Biochemist: The target is an HTH cro/C1-type domain-containing protein from Alphaproteobacteria, possibly just one domain of it, and the binder is a nanobody.

Target sequence: MSEAMIIDPERLVLVRKTRKIGRPKLAKLTGLSERAIARLEGALNAKGDVPLATVHRIAIALQVRPELLTGQLPFTMAALLPTEVPDCCSCGTCTAH

Starting nanobody: QVQLVETGGGLVQAGGSLRLSCAASGNISSLVFMGWFRQAPGKQRELVAAILDKDTTFYADSVKGRFTISRDNTKGSVYLQMNSLKPEDTAVYYCAAFTISPYGSPNNYWGRGTQVTVSS

Where is the site?

Structural biologist: It combines the target's helical E10, R11, V13, L14, K17, T18, M77 and L80 with D8, K20, P74, F75, T76, L81 and P82 in loops. Numbering runs sequentially along each chain, without an antibody scheme. All structures and effects here are computed, and none is confirmed by experiment. Each candidate is compared with the template, the best design so far.

Biochemist: What does D to S at position 53 do? In CDR2, D53 just grazes the target's K17.

Structural biologist: The candidate is predicted to bind worse, and no reliable pose emerges. So faint a contact explains little, though serine might support the loop's shape less well.

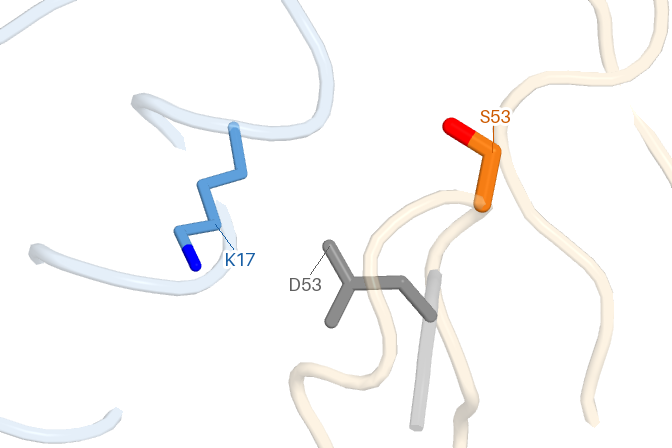
D to S at position 53 near the target's K17, overlaid on the earlier pose, with the old side chain gray, the new one orange and target residues blue. Throughout, dashed lines are the polar contacts of just the one model drawn; only those that persist from model to model count as bonds in the text.

Biochemist: Its neighbor L52 rests against the target's L14 and K17. What about L to H at position 52?

Structural biologist: Predicted binding is worse, and the placement becomes uncertain. Polar histidine probably suits L14 and the hydrocarbon stem of K17 less well than leucine does.

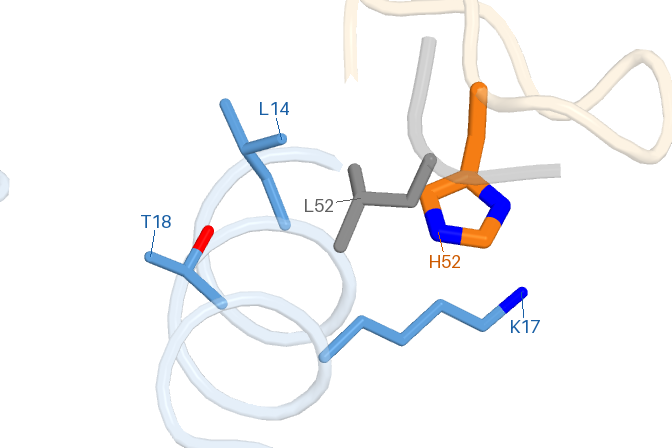
L to H at position 52, with the target's L14, K17 and T18.

Biochemist: And F to H at position 58? This CDR2 ring lies against the target's E10, R11, L14 and F75.

Structural biologist: It is predicted to bind worse, without a trustworthy pose. A smaller, more polar ring may cover L14 and F75 poorly.

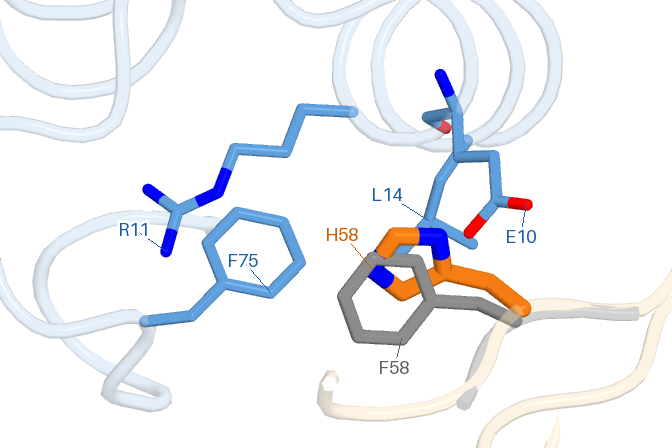
F to H at position 58, overlaid on the earlier pose, with the target's E10, R11, L14 and F75.

Biochemist: How does L to Y at position 52 fare, where leucine meets the target's L14 and K17?

Structural biologist: The prediction is worse binding, with no dependable pose. Since histidine also loses here, I infer that a compact aliphatic side chain fits better than a flat ring with a polar group.

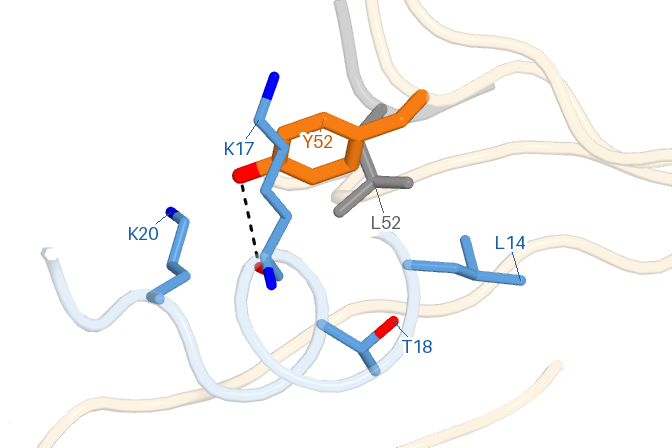
L to Y at position 52, with the target's L14, K17, T18 and K20.

Biochemist: The binder's A50 only brushes the target's L14. What comes of A to M at position 50?

Structural biologist: This candidate is predicted to bind worse, and its docking is unresolved. Methionine could be too long for the space beside L14, so the starting design remains the template.

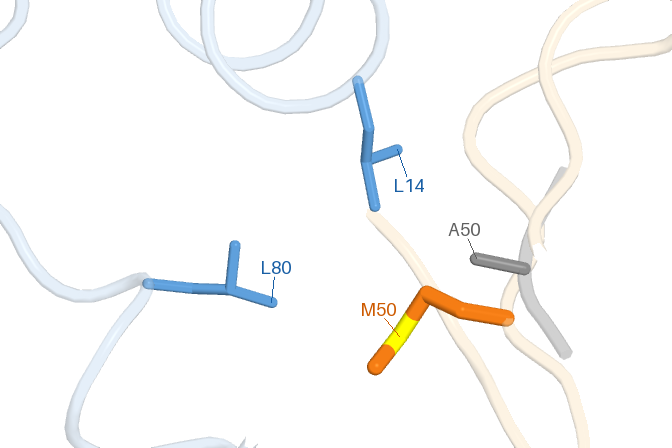
A to M at position 50, with the target's L14 and L80.

Biochemist: Take D to N at position 53, where aspartate skims the target's K17.

Structural biologist: Predicted binding is about the same, so the template stays. N53 makes no lasting target contact. Asparagine keeps aspartate's shape without its charge, while serine keeps neither, suggesting that shape matters more here in this template.

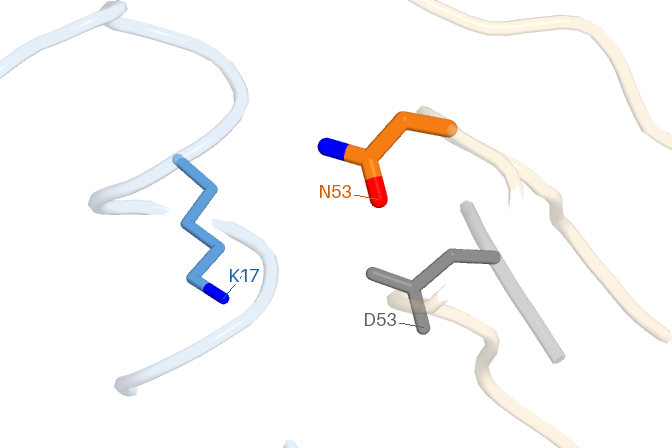
D to N at position 53, with the target's K17.

Biochemist: In CDR1, F33 contacts the target's L14 and L80. What happens with F to Y at position 33?

Structural biologist: It is predicted to bind far worse, and the model cannot place it with confidence. The added hydroxyl may crowd those leucines, or be buried without a hydrogen-bond partner.

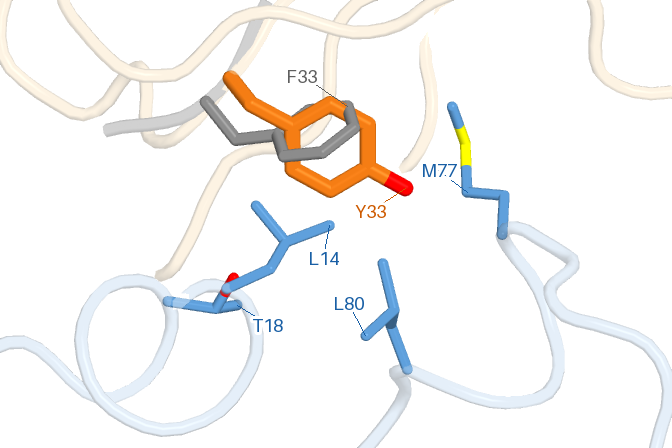
F to Y at position 33, with the target's L14, T18, M77 and L80.

Biochemist: And F to Y at position 58, against the target's E10, R11, L14 and F75?

Structural biologist: That candidate is predicted to bind far better and becomes the template. Y58 keeps the same partners, and the binder's A50 now settles against L14. The contacts don't fully explain such a large gain. Plausibly the ring still covers L14 and F75 while the hydroxyl suits the polar edge at E10 and R11, though no specific hydrogen bond is evident.

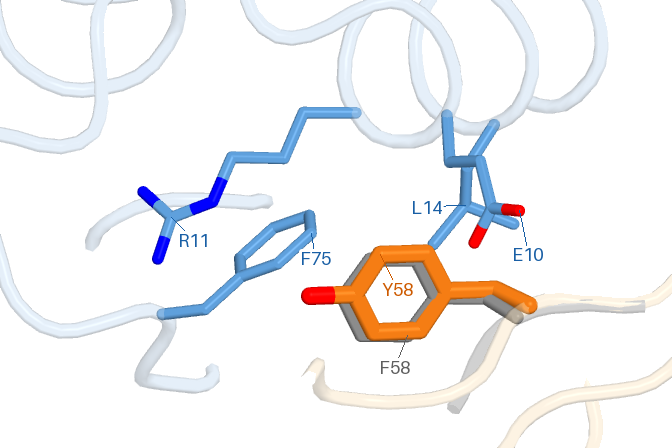
F to Y at position 58, with the target's E10, R11, L14 and F75.

Biochemist: In CDR3, P106 leans on the target's P82. What about P to E at position 106?

Structural biologist: Binding is predicted to be worse. E106 touches the target's L81 instead of P82. A flexible, charged side chain may be a weaker match for this nonpolar stretch, at least in this template.

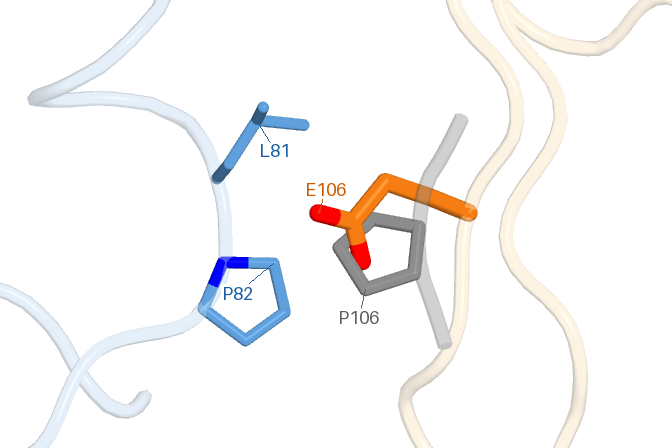
P to E at position 106, with the target's L81 and P82.

Biochemist: What does Y to R at position 58 do, given tyrosine's contacts with the target's E10, R11, L14 and F75?

Structural biologist: It is predicted to bind far worse, and no convincing pose remains. Arginine could in principle pair with E10, but it probably sacrifices the ring's packing and brings positive charge near R11.

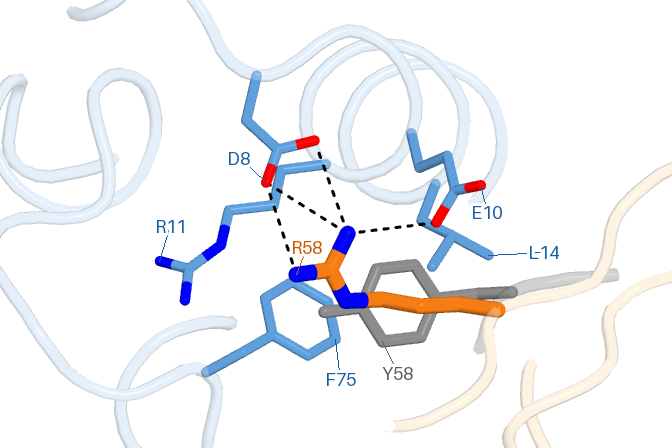
Y to R at position 58, with the target's D8, E10, R11, L14 and F75.

Biochemist: In the template, F98 of CDR3 nestles among the target's T18, M77, L80 and L81. How about F to R at position 98?

Structural biologist: The prediction is far worse binding. R98 retains only L81. The binder's F33, Q44 and P106 lose the target's L14, T76 and P82, respectively. Meanwhile the binder's N108 touches V85 and hydrogen-bonds to D87 and, backbone to backbone, to P86. Charge in a hydrophobic patch likely shifts the pose, and the new bonds don't compensate.

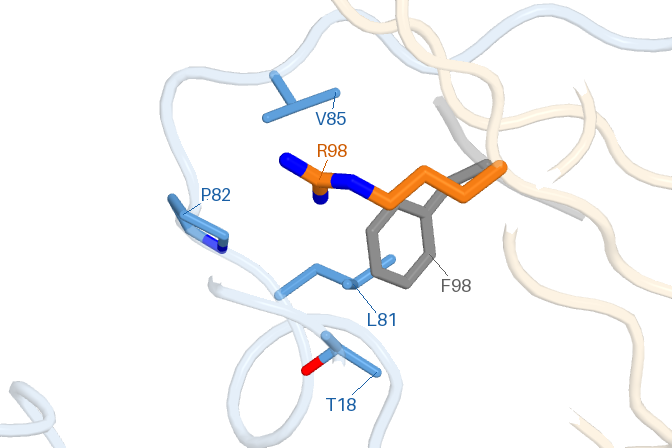
F to R at position 98, with the old binder overlaid on the new pose and the target's T18, L81, P82 and V85.

Biochemist: Also in CDR3, N108 sits against the target's M77. What follows from N to P at position 108?

Structural biologist: This one is predicted to bind better, and it becomes the template, keeping Y58. P108 still meets M77, and the binder's P106 adds contact with L81. Proline probably offers methionine a less polar surface and may also stiffen the loop.

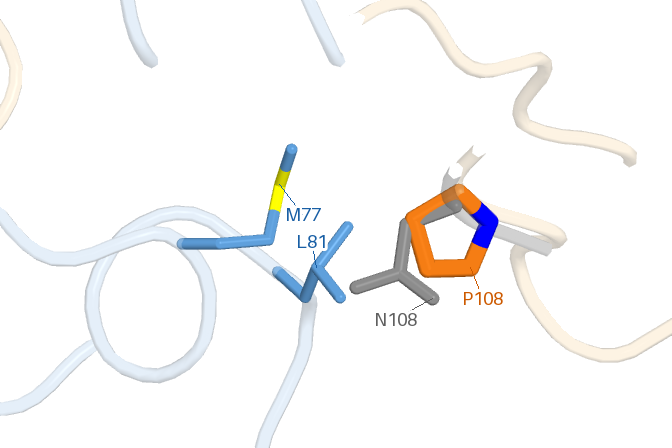
N to P at position 108, with the target's M77 and L81.

Biochemist: In CDR2, K54 has no persistent target contact. What about K to D at position 54?

Structural biologist: Predicted binding is better, so D54 joins Y58 and P108 in the template. D54 forms a salt bridge with the target's K17, and the binder's D53 gains one with K20. Reversing the charge likely makes this loop a better complement to those lysines.

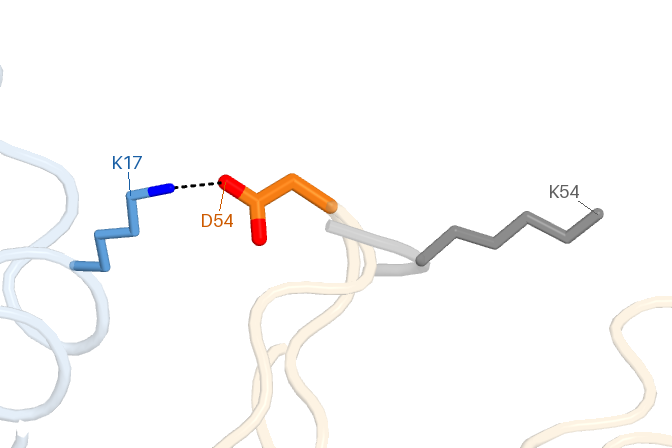
K to D at position 54, with the old binder overlaid on the new pose and the target's K17.

Biochemist: Consider F to L at position 33, where the ring meets the target's L14 and L80.

Structural biologist: The candidate is predicted to bind worse. L33 only grazes L14, T18 and L80, and the binder's L52 loses a contact it had with T18. Taken with the tyrosine result, this suggests a snug, nonpolar space that leucine underfills.

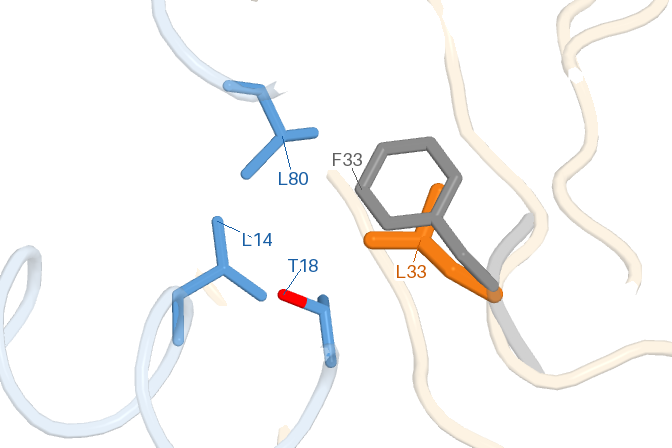
F to L at position 33, with the target's L14, T18 and L80.

Biochemist: P106 now touches both L81 and P82 of the target. What does P to E at position 106 do in this template?

Structural biologist: Predicted binding is essentially unchanged, and the proline stays. E106 makes only a glancing contact with L81. The contacts don't explain why the earlier penalty disappears, but perhaps P108 and D54 leave the interface less dependent on this position.

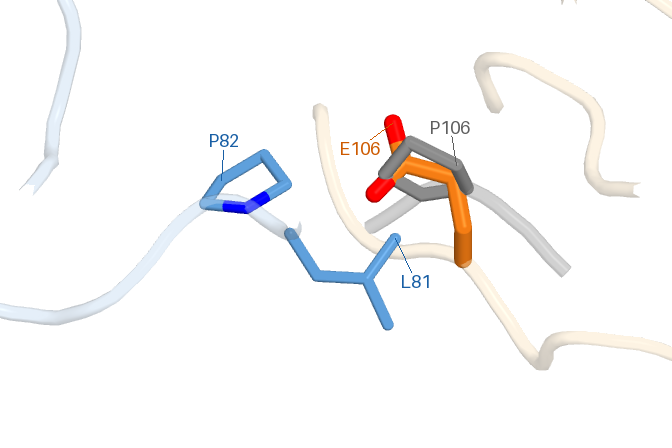
P to E at position 106, with the target's L81 and P82.

Biochemist: And I to T at position 28? That CDR1 isoleucine makes no consistent target contact.

Structural biologist: It is predicted to bind about as well, so the template stands. T28 also stays clear of the target, which is probably why the added polarity matters little.

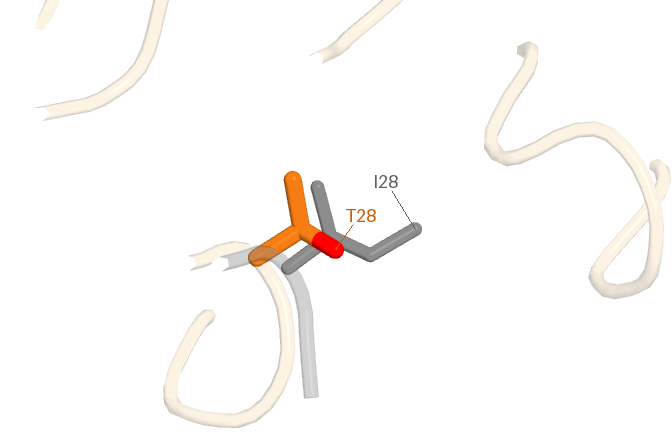
I to T at position 28, with no target residue near enough to draw.

Biochemist: What about Y to L at position 58, where tyrosine covers the target's E10, R11, L14 and F75?

Structural biologist: It is predicted to bind far worse. L58 keeps E10, L14 and F75 but loses R11, while the binder's F33 and Q44 lose L14 and T76. The binder's D61 is no longer near the like-charged D8 of the target, but that doesn't rescue it. Across all the variants here, a broad six-membered ring seems more important than hydrophobicity alone.

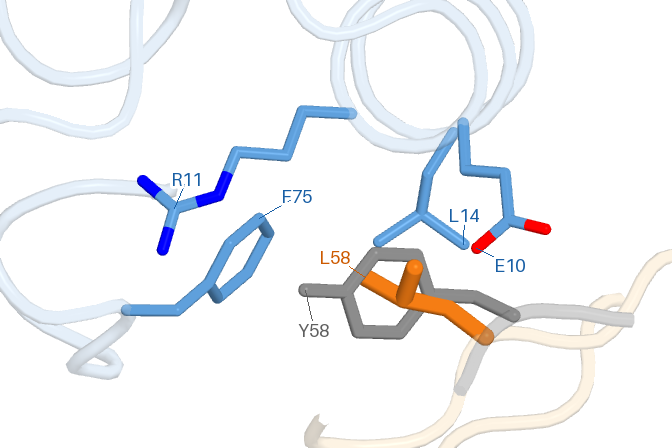
Y to L at position 58, with the target's E10, R11, L14 and F75.

Biochemist: Which design comes out best overall?

Structural biologist: The one carrying F to Y at position 58, N to P at position 108 and K to D at position 54. It is predicted to bind far better than the start, with a confidently modelled interface.

Final nanobody: QVQLVETGGGLVQAGGSLRLSCAASGNISSLVFMGWFRQAPGKQRELVAAILDDDTTYYADSVKGRFTISRDNTKGSVYLQMNSLKPEDTAVYYCAAFTISPYGSPNPYWGRGTQVTVSS

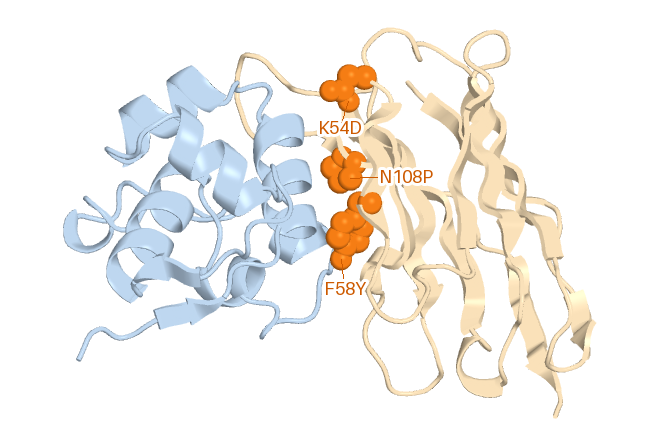
The final complex, with the target pale blue, the binder pale orange and side chains that differ from the start as orange spheres.

Biochemist: So what does this target want from a binder?

Structural biologist: The predictions favor closely fitted hydrophobic side chains with polar groups around them. On the binder, that means phenylalanine at 33 and 98 against the patch formed by the target's L14, T18, M77, L80 and L81. It also means tyrosine at 58 spanning E10, R11, L14 and F75, leucine at 52 and a small residue at 50. Proline at 108 suits M77 and L81, and aspartates at 53 and 54 complement K20 and K17.

Other modelled contacts are untested by mutation. The binder's L47 hydrogen-bonds through its backbone to F75, T56 hydrogen-bonds to K17, K64 pairs with E10, and F37 and W110 lie against M77.

Position 28 tolerates threonine, whereas glutamate at 106 depends on the template. The predictions argue against arginine at 58 or 98, histidine or leucine at 58, tyrosine or leucine at 33, polar rings at 52, methionine at 50 and serine at 53.